User: How can an antibody grip a site where acidic and basic side chains sit among small hydrophobic patches, spread over strands and loops? The target is a bacterial Rieske domain-containing protein, and the binder is an Fv.

Target: MAGFVPVLTTPELGPGEMREVHAHGRDLLLVNVGQTYYALDARCPDDGTNLAREGRLTGTVLLCPRDDSAFEVRTGERLAPAGRPPLGRYAIRVEENTIAVGPRLS

Starting design: VH: QVQLQQSGADLVRPGASVKLSCTASGFTSKYISMHWVKQRPEQGLEWIGRIEFKEGETKYAPKFQDKATLTADTSSNTAYLQLSSLTSEDTAVYYCGRMQLKSSWGQGTTLTVSS VL: DIVMTQSQKLMSTSVGDRVSITCKASQIIDKRLAWYQQKPGQSPKPLIYLAYIRHTGVPDRFTGSGSGTDFTLTINNVQSDDLADYFCLQSHGAYYTFGAGTKLELK

The two are predicted to dock like this:
Amino acid sequence: MAGFVPVLTTPELGPGEMREVHAHGRDLLLVNVGQTYYALDARCPDDGTNLAREGRLTGTVLLCPRDDSAFEVRTGERLAPAGRPPLGRYAIRVEENTIAVGPRLS
Amino acid sequence: QVQLQQSGADLVRPGASVKLSCTASGFTSKYISMHWVKQRPEQGLEWIGRIEFKEGETKYAPKFQDKATLTADTSSNTAYLQLSSLTSEDTAVYYCGRMQLKSSWGQGTTLTVSS
Amino acid sequence: DIVMTQSQKLMSTSVGDRVSITCKASQIIDKRLAWYQQKPGQSPKPLIYLAYIRHTGVPDRFTGSGSGTDFTLTINNVQSDDLADYFCLQSHGAYYTFGAGTKLELK
């Protein structure tokens, strides 16, 4: 299917790790939580903070230390503060240890 | 860290209004909200509402919607809680605070409503 | 309105014990739950946010757990400095609500 871009292999992203990748003309954040991979926008929608460099991952919660915001990585949902945009979330496919990022889901 | 300095204790008569203040110092994001909480002995903590500094947007708990008015002055980083039509039920300690990430609370302001 | 219930108002403990303080929401609030500590004459002090993330400077003997409706604050190796009131706060609804609090005291 068109729209899936290989970005990493599974050994390159261990459990609890995050990595910035480039796909679809965008900087995206790839996250491994419990051997399930998620792809999100890499930049905080409020102030453009690079979450791959400055974010803190605790469980499924991605924290932005600069602007007091938090996101659910499995859905991109904003957990705090209320009333501001979520992170975009992208399709993931894993085939033969290759992680590929597909179209935006939300 | 953000520090919150609240106005001093106040003694007021029933039926009056009062305006309590909370000044933030230190670095803060312009997208923060200031929350207000009421505490009476043996009544626990009651959330009054919040105000966002930049846009002035407010939310109130239903119990306080006709009692409290929240305002803010972004130039001085000061939030205000105005309480109207005071009764003995309004005697309490009032806190301002940031809640959620980077949470912090002011020292509290004791309000006494007495004849 | 989301009602937060702390079923135990008073808990007696000894230094060195493990204590669990519970908080139940009247509806699903996911992870949007915080814990606060308050000692007499002082402002509340933040402990945990988003159900399980420790606030800066909070010792690791304080842990938060739960999601959905049932939440627990666990204090391992209780110290005399931990004797205080403990409150949960939900931030899921349009209006925030606190639990009524649990007082932790010495036996």
């Amino acid at each position: 299917m068109a729209g899936f871009v290989p970005v990493l292999t599974t050994p390159e992203l261990g459990p609890g790790e995050m990595r910035e990748v480039h796909a679809h003309g965008r900087d995206l954040l790839l996250v491994n939580v419990g051997q399930t991979y998620y792809a999100l926008d890499a930049r905080c929608p409020d102030d453009g903070t690079n979450l791959a460099r400055e974010g803190r991952l605790t469980g499924t919660v991605l924290l932005c230390p600069r602007d007091d915001s938090a996101f659910e990585v499995r859905t991109g949902e904003r957990l705090a503060p209320a009333g501001r945009p979520p992170l975009g979330r992208y399709a993931i496919r894993v085939e033969e240890n290759t992680i590929a990022v597909g179209p935006r889901l939300s | 860290q953000v520090q919150l300095q609240q106005s001093g204790a106040d003694l007021v008569r029933p039926g009056a209004s009062v305006k309590l203040s909370c000044t933030a110092s230190g670095f803060t994001s312009k997208y923060i909200s200031m929350h207000w909480v009421k505490q009476r002995p043996e009544q626990g903590l009651e959330w009054i509402g919040r105000i966002e500094f930049k846009e002035g947007e407010t939310k109130y708990a239903p119990k306080f919607q006709d009692k409290a008015t929240l305002t803010a002055d972004t130039s001085s980083n000061t939030a205000y809680l105005q309480l109207s039509s005071l009764t003995s039920e309004d005697t309490a300690v009032y806190y301002c605070g940031r809640m959620q990430l980077k949470s912090s609370w002011g020292q509290g302001t004791t309000l006494t409503v007495s004849s | 309105d989301i009602v937060m219930t702390q079923s135990q108002k008073l808990m007696s403990t000894s230094v060195g014990d493990r204590v669990s303080i519970t908080c139940k929401a009247s509806q699903i609030i996911d992870k949007r739950l915080a814990w606060y500590q308050q000692k007499p004459g002082q402002s509340p002090k933040p402990l945990i946010y988003l159900a399980y993330i420790r606030h800066t400077g909070v010792p690791d003997r304080f842990t938060g757990s739960g999601s959905g409706t049932d939440f627990t604050l666990t204090i391992n190796n209780v110290q005399s400095d931990d004797l205080a009131d403990y409150f949960c706060l939900q931030s899921h609804g349009a209006y925030y609500t606190f639990g009524a609090g649990t007082k932790l005291e010495l036996k």

Reply: It has to match charge and shape locally. Every structure and binding change here comes from computation, with no experimental confirmation. Binder residues are marked HC (heavy chain) or LC (light chain), unmarked residues are the target's, and numbering is sequential along each chain. Each variant is compared with the template, the best design so far.

User: Does HC L101Y/LC Y52L strengthen or weaken the complex?

Reply: It is predicted to weaken it. HC 101, in CDR-H3, leaves D68, S69 and A70 for L63 and the C64 backbone, and HC K102 loses its backbone hydrogen bond to D68. In CDR-L2, leucine cannot keep LC Y52's hydrogen bond to the T58 backbone. Either substitution could be responsible.

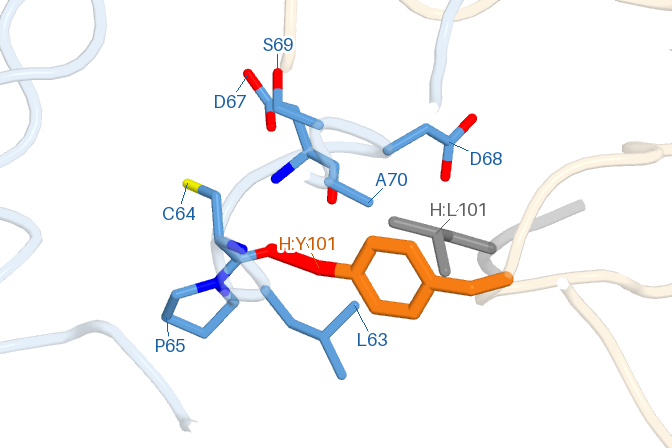
HC L101Y near L63, C64 and D68, with the old side chain gray, the new one orange and target residues blue. In every panel, a dashed line is a polar contact in that particular model; some don't hold up in repeat predictions, and the text doesn't count them.

User: How does LC R32Q/L50S change binding?

Reply: It sharply erodes predicted binding. In the template, LC R32 of CDR-L1 forms a salt bridge with E77 and a hydrogen bond to the R78 backbone, and both it and LC L50 rest against L79. The variant has no reliable placement, plausibly because charge and hydrophobic cover disappear together.

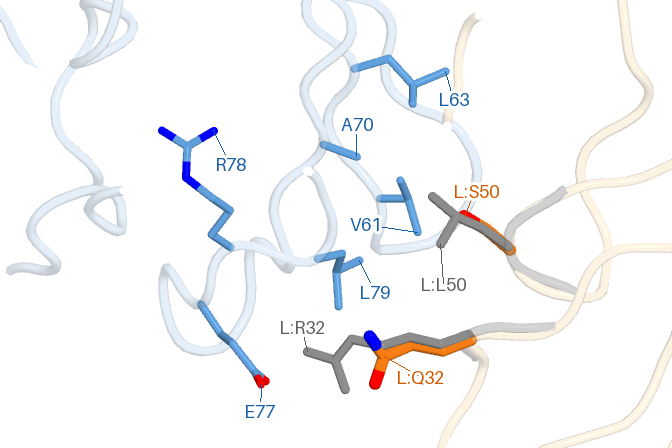
LC R32Q/L50S laid onto the earlier design's pose, near E77, R78 and L79.

User: What happens to binding with HC S29G?

Reply: It is expected to go up, and this becomes the template. The CDR-H1 serine has no lasting contact, and glycine only grazes R66, so the contacts do not explain the gain.

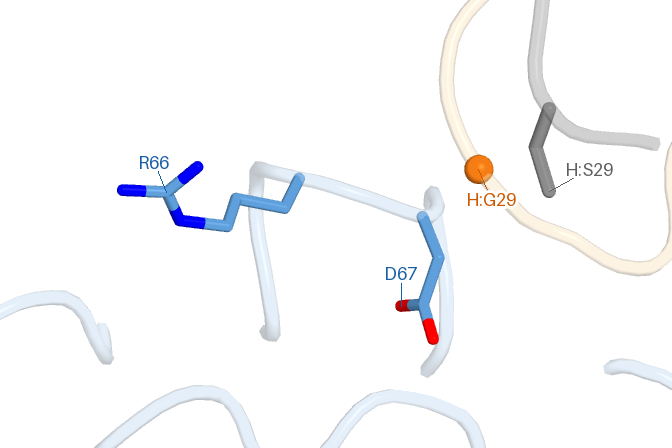
HC S29G near R66 and D67.

User: Say we add HC G29E/S33Y. Gain, loss, or no real change?

Reply: A predicted gain, and both CDR-H1 substitutions carry forward. HC E29 lies against D67 and D68, despite sharing their charge. HC Y33 reaches P81 and hydrogen-bonds to R84, where serine has no steady partner. HC K30 and HC K102 also gain hydrogen bonds to the D46 and P65 backbones, respectively. Broader contact may outweigh the repulsion, though neither substitution can be credited alone.

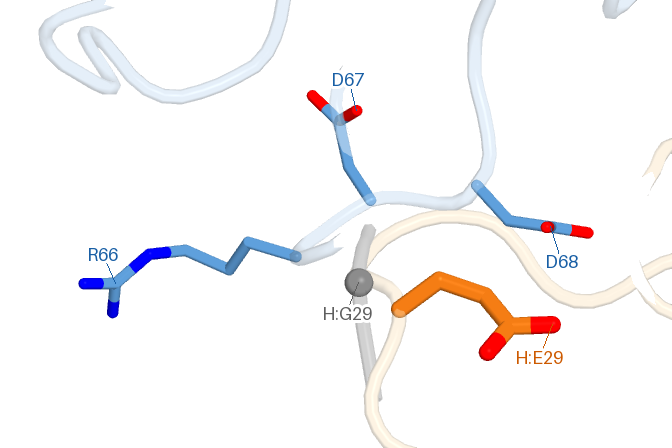
HC G29E near R66, D67 and D68.

User: Does LC R32W retain less affinity than the template?

Reply: Yes, far less in the prediction, and no dependable binding arrangement emerges. Tryptophan could in principle cover L79, but it cannot form arginine's salt bridge with E77 or readily reproduce its hydrogen bonds to the R78 and L79 backbones. Bulk seems a poor substitute for that polar chemistry.

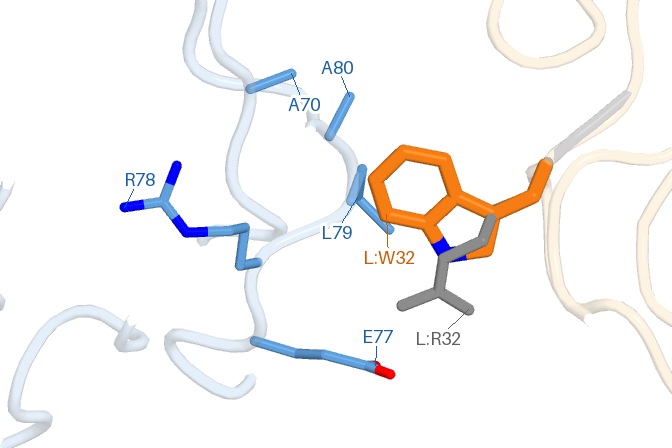
LC R32W laid onto the earlier design's pose, near E77, R78 and L79.

User: Does HC Q100W/LC Y52L make the complex stronger or weaker?

Reply: Much weaker, as modelled. The template's HC Q100 sits against D68 and P81 and hydrogen-bonds to the D68 backbone, while LC Y52 bonds to the T58 backbone. Both polar groups are replaced, but the variant's placement is too uncertain to describe new contacts.

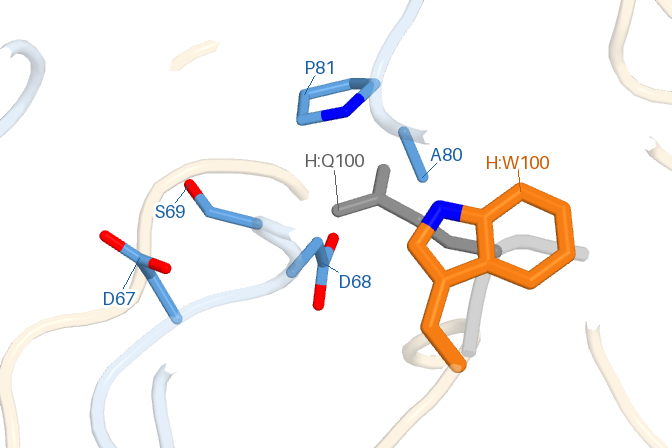
HC Q100W near D68, A80 and P81.

User: Briefly, what does HC Y33D/R98F do to binding?

Reply: It erodes predicted binding. Aspartate gives up the tyrosine's contacts with P81 and R84, perhaps for lack of reach. In CDR-H3, phenylalanine loses arginine's faint contact with D68 and removes a positive charge near that acid. HC E29 also slips away from D67.

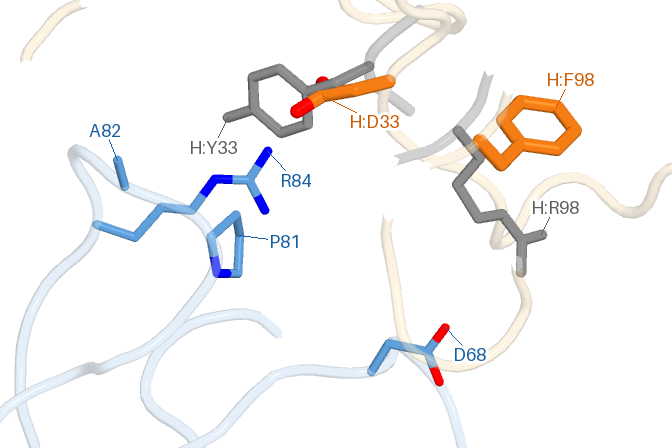
HC Y33D/R98F near D68, P81 and R84.

User: What happens in the HC Y31K/L101Q variant?

Reply: Binding is expected to stay about level, so the template stands. In CDR-H1, HC 31 trades contact with D46 and R84 for a positive charge close to R84. HC Q101 gives up packing against S69, A70 and A80 but hydrogen-bonds to the C64, D67 and S69 backbones. Gains and losses may cancel.

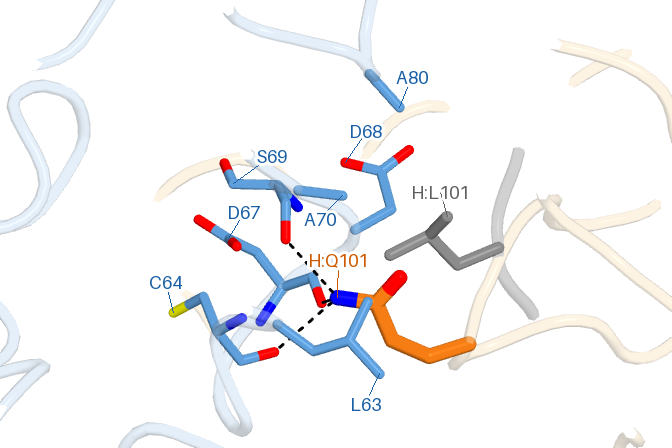
HC L101Q near C64, D67, D68 and S69.

User: Suppose the binder carries HC R98L/LC I53L. Gain, loss, or neither?

Reply: A large predicted loss. HC L98 lacks arginine's charge and its light touch on D68. In CDR-L2, LC L53 keeps T58 and V61 but loses L63, and CDR-H1 contacts with D46 and D67 are lost too. The missing charge, the altered branching or both could matter.

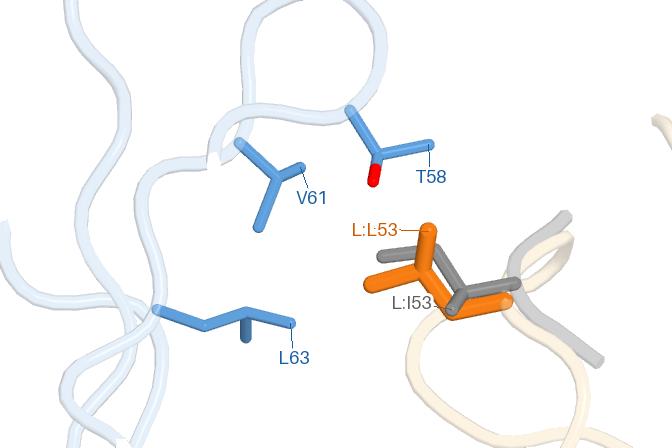
LC I53L near T58, V61 and L63.

User: Does HC Q100W alone retain less affinity than the template?

Reply: Yes, it is computed to retain far less. Tryptophan meets A80 instead of D68 and P81, losing the hydrogen bond to the D68 backbone, and CDR-H1 again sheds contacts. This substitution is damaging without LC Y52L, probably because the large ring cannot sit where the slim amide does.

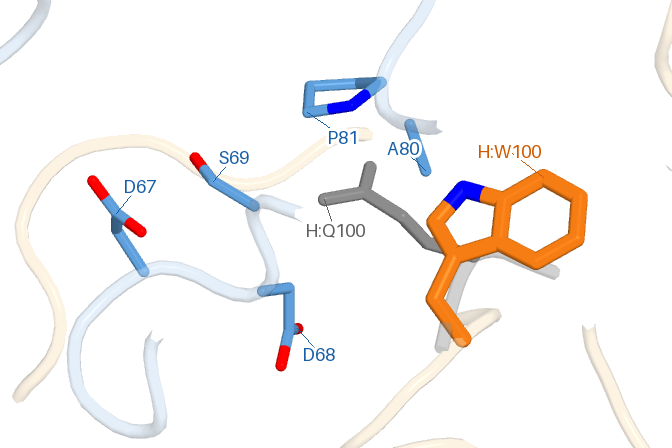
HC Q100W near D68, A80 and P81.

User: Does HC Y31W/Q100Y strengthen or weaken the complex?

Reply: It greatly weakens the modelled complex. HC W31 keeps R84 and exchanges D46 for D67 and P81. HC Y100 behaves like tryptophan at that position, meeting A80 and losing D68 and P81. That resemblance points toward HC 100, although HC Y31W may contribute.

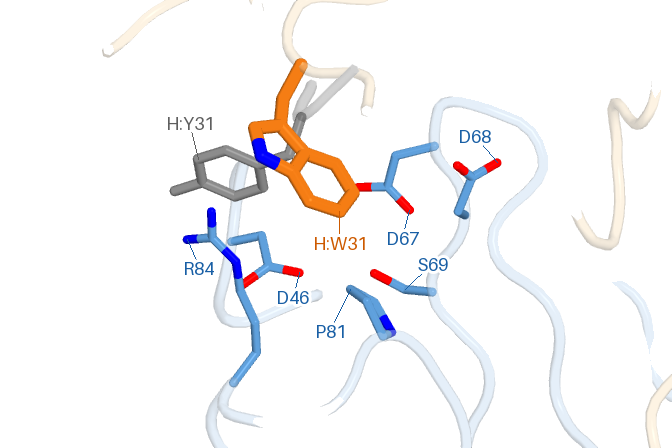
HC Y31W near D46, D67, P81 and R84, with the old binder laid onto the new pose.

User: How does HC E52D/LC K31R alter binding?

Reply: It lowers predicted binding. Either acid at HC 52, in CDR-H2, only brushes R84. In CDR-L1, LC R31 keeps the salt bridge with E72 and reaches L79, but loses lysine's hydrogen bond to T60 and its contact with V61. Both substitutions conserve charge, which suggests that side-chain geometry matters too.

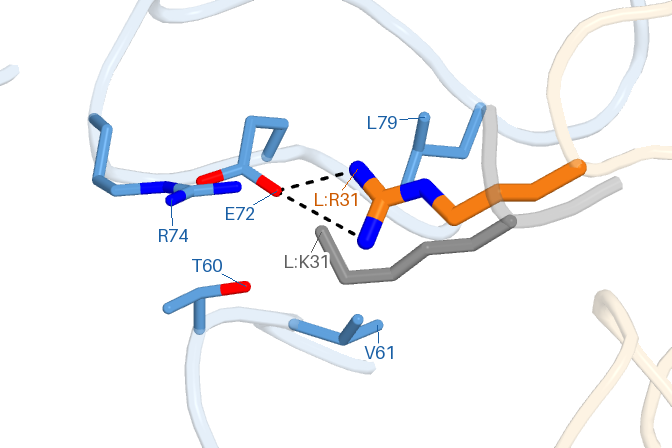
LC K31R near T60, V61, E72 and L79.

User: What happens to binding with HC Y31M/LC Y52I?

Reply: It is expected to fall steeply. Methionine loses the tyrosine's contacts with D46 and R84. LC I52 still touches T58 but has no hydroxyl for bonding to its backbone. Each replacement removes a ring and a polar group, and their shares of the loss are unresolved.

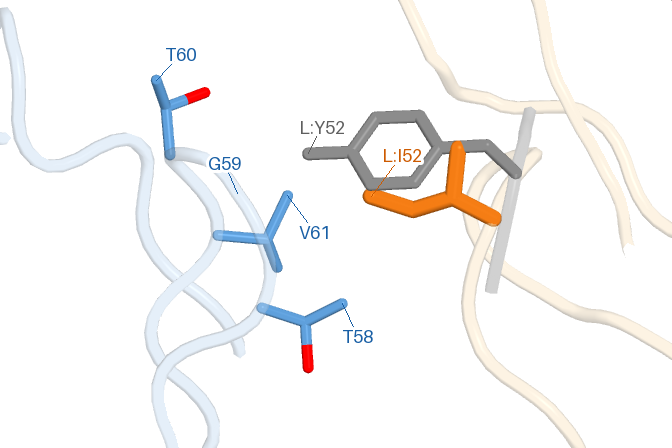
LC Y52I near T58, G59 and V61.

User: Say we introduce HC Y31S/L101K. Gain, loss, or no real change?

Reply: A predicted loss. The short serine leaves D46 and scarcely reaches R84. HC K101 hydrogen-bonds to the C64 backbone but abandons leucine's seat on D68, S69, A70 and A80. Despite the acids nearby, it forms no salt bridge to compensate.

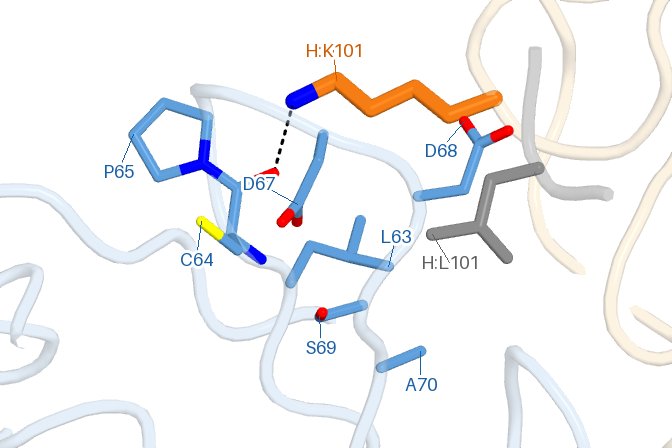
HC L101K near C64, D68, S69 and A70.

User: Does HC T28S retain less affinity than the template?

Reply: No, predicted affinity is about the same, and the template keeps threonine. Both side chains merely skim R66 from CDR-H1, so the methyl group appears to contribute little.

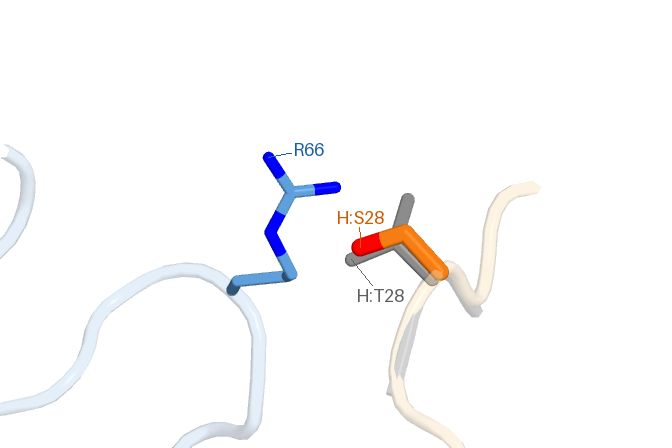
HC T28S beside R66.

User: Is the complex stronger or weaker with HC K102R/LC Y52D?

Reply: Far weaker, by prediction. HC R102 keeps its backbone bond to D68, touches D67, and bonds to the backbone of R66 instead of P65. LC D52 loses T58 altogether, and LC K31 loses its bond to T60. Aspartate may be too short to replace tyrosine, but its effect is not isolated.

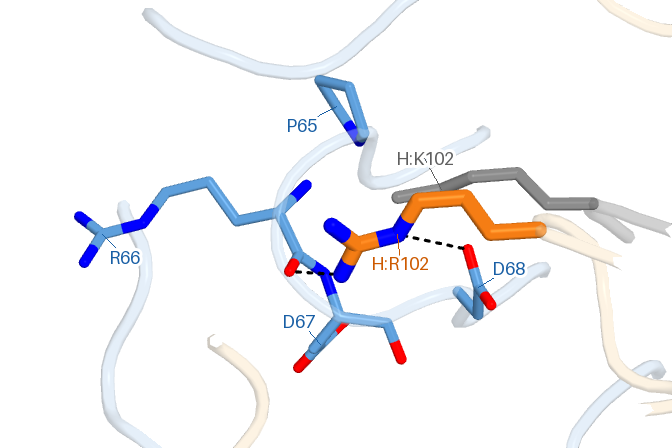
HC K102R near P65, R66, D67 and D68.

User: How does HC R98K/L101V change binding?

Reply: It boosts predicted binding, and both substitutions enter the template. HC K98 forms a salt bridge with D68, which arginine hardly reaches. HC V101 stays against D68, S69, A70 and A80, and the framework residue LC Y49 regains contact with L63. Several hydrogen bonds disappear, including the one from the HC 101 backbone to D68. Better charge pairing with preserved packing may outweigh them, though the credit belongs to the pair.

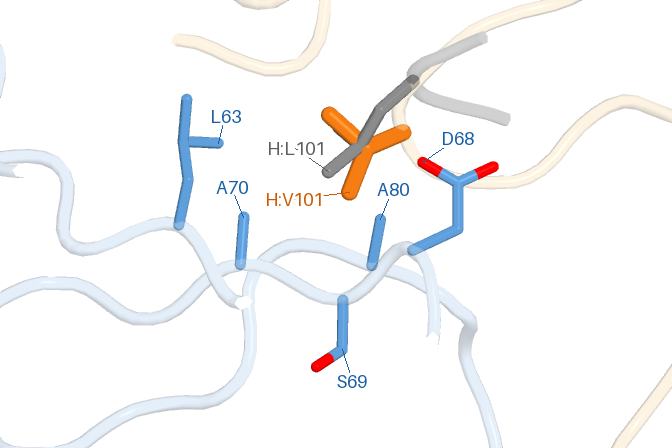
HC L101V near D68, S69, A70 and A80.

User: What happens in the HC T28E/Y31M variant?

Reply: Binding is expected to drop sharply. HC 28 only swaps a glancing contact with R66 for one with P65. HC M31 loses the tyrosine's packing against D46 and R84 and its hydrogen bond to R84, and a new salt bridge from HC E52 to R84 does not rescue the variant. Methionine is the likelier cause, though it never appears alone.

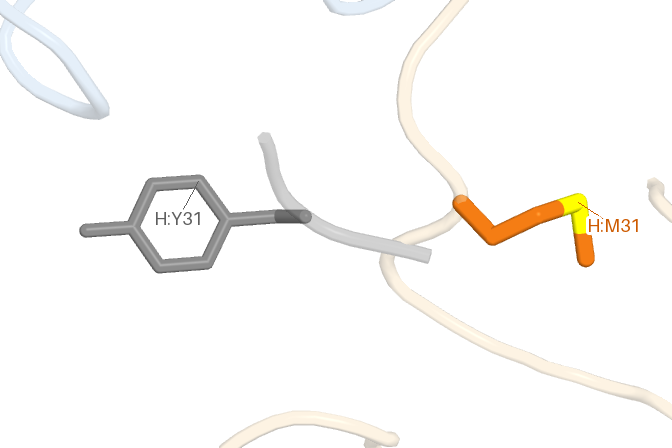
HC Y31M with the old binder laid onto the new pose and no target residue close enough to draw.

User: Which design is best overall?

Reply: The one carrying HC S29E/S33Y/R98K/L101V, with the light chain unchanged. It is predicted to bind far better than the start, and its interface is modelled with confidence.

Final design: VH: QVQLQQSGADLVRPGASVKLSCTASGFTEKYIYMHWVKQRPEQGLEWIGRIEFKEGETKYAPKFQDKATLTADTSSNTAYLQLSSLTSEDTAVYYCGKMQVKSSWGQGTTLTVSS VL: DIVMTQSQKLMSTSVGDRVSITCKASQIIDKRLAWYQQKPGQSPKPLIYLAYIRHTGVPDRFTGSGSGTDFTLTINNVQSDDLADYFCLQSHGAYYTFGAGTKLELK

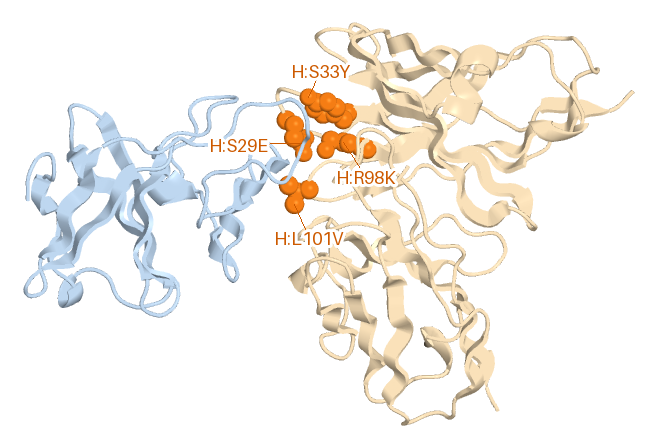
The final complex, with the target pale blue, the binder pale orange and side chains that differ from the start as orange spheres.

User: What does this target want from a binder?

Reply: The predictions favor well-placed positive charges facing its acids: HC K98 at D68, LC K31 at E72 and LC R32 at E77. Around D68, they favor a slim polar glutamine at HC 100, a compact hydrophobe such as valine at HC 101, and a backbone hydrogen bond from HC K102. Glutamine at HC 101 is tolerated in one pairing.

In CDR-H1, they favor tyrosines at HC 31, against D46 and R84, and HC 33, against P81, with HC E29 accepted beside D67 and D68. In the light chain, LC Y52 supplies a hydrogen bond to the T58 backbone, while LC Y49, LC L50 and LC I53 give hydrophobic cover to L63, L79 and V61, respectively.

The clearest things to avoid are tryptophan at LC 32 or HC 100. With less certainty, because the substitutions come in pairs, the predictions also disfavor replacing LC Y52, hydrophobes at HC 98, methionine at HC 31, tyrosine at HC 100, and tyrosine or lysine at HC 101.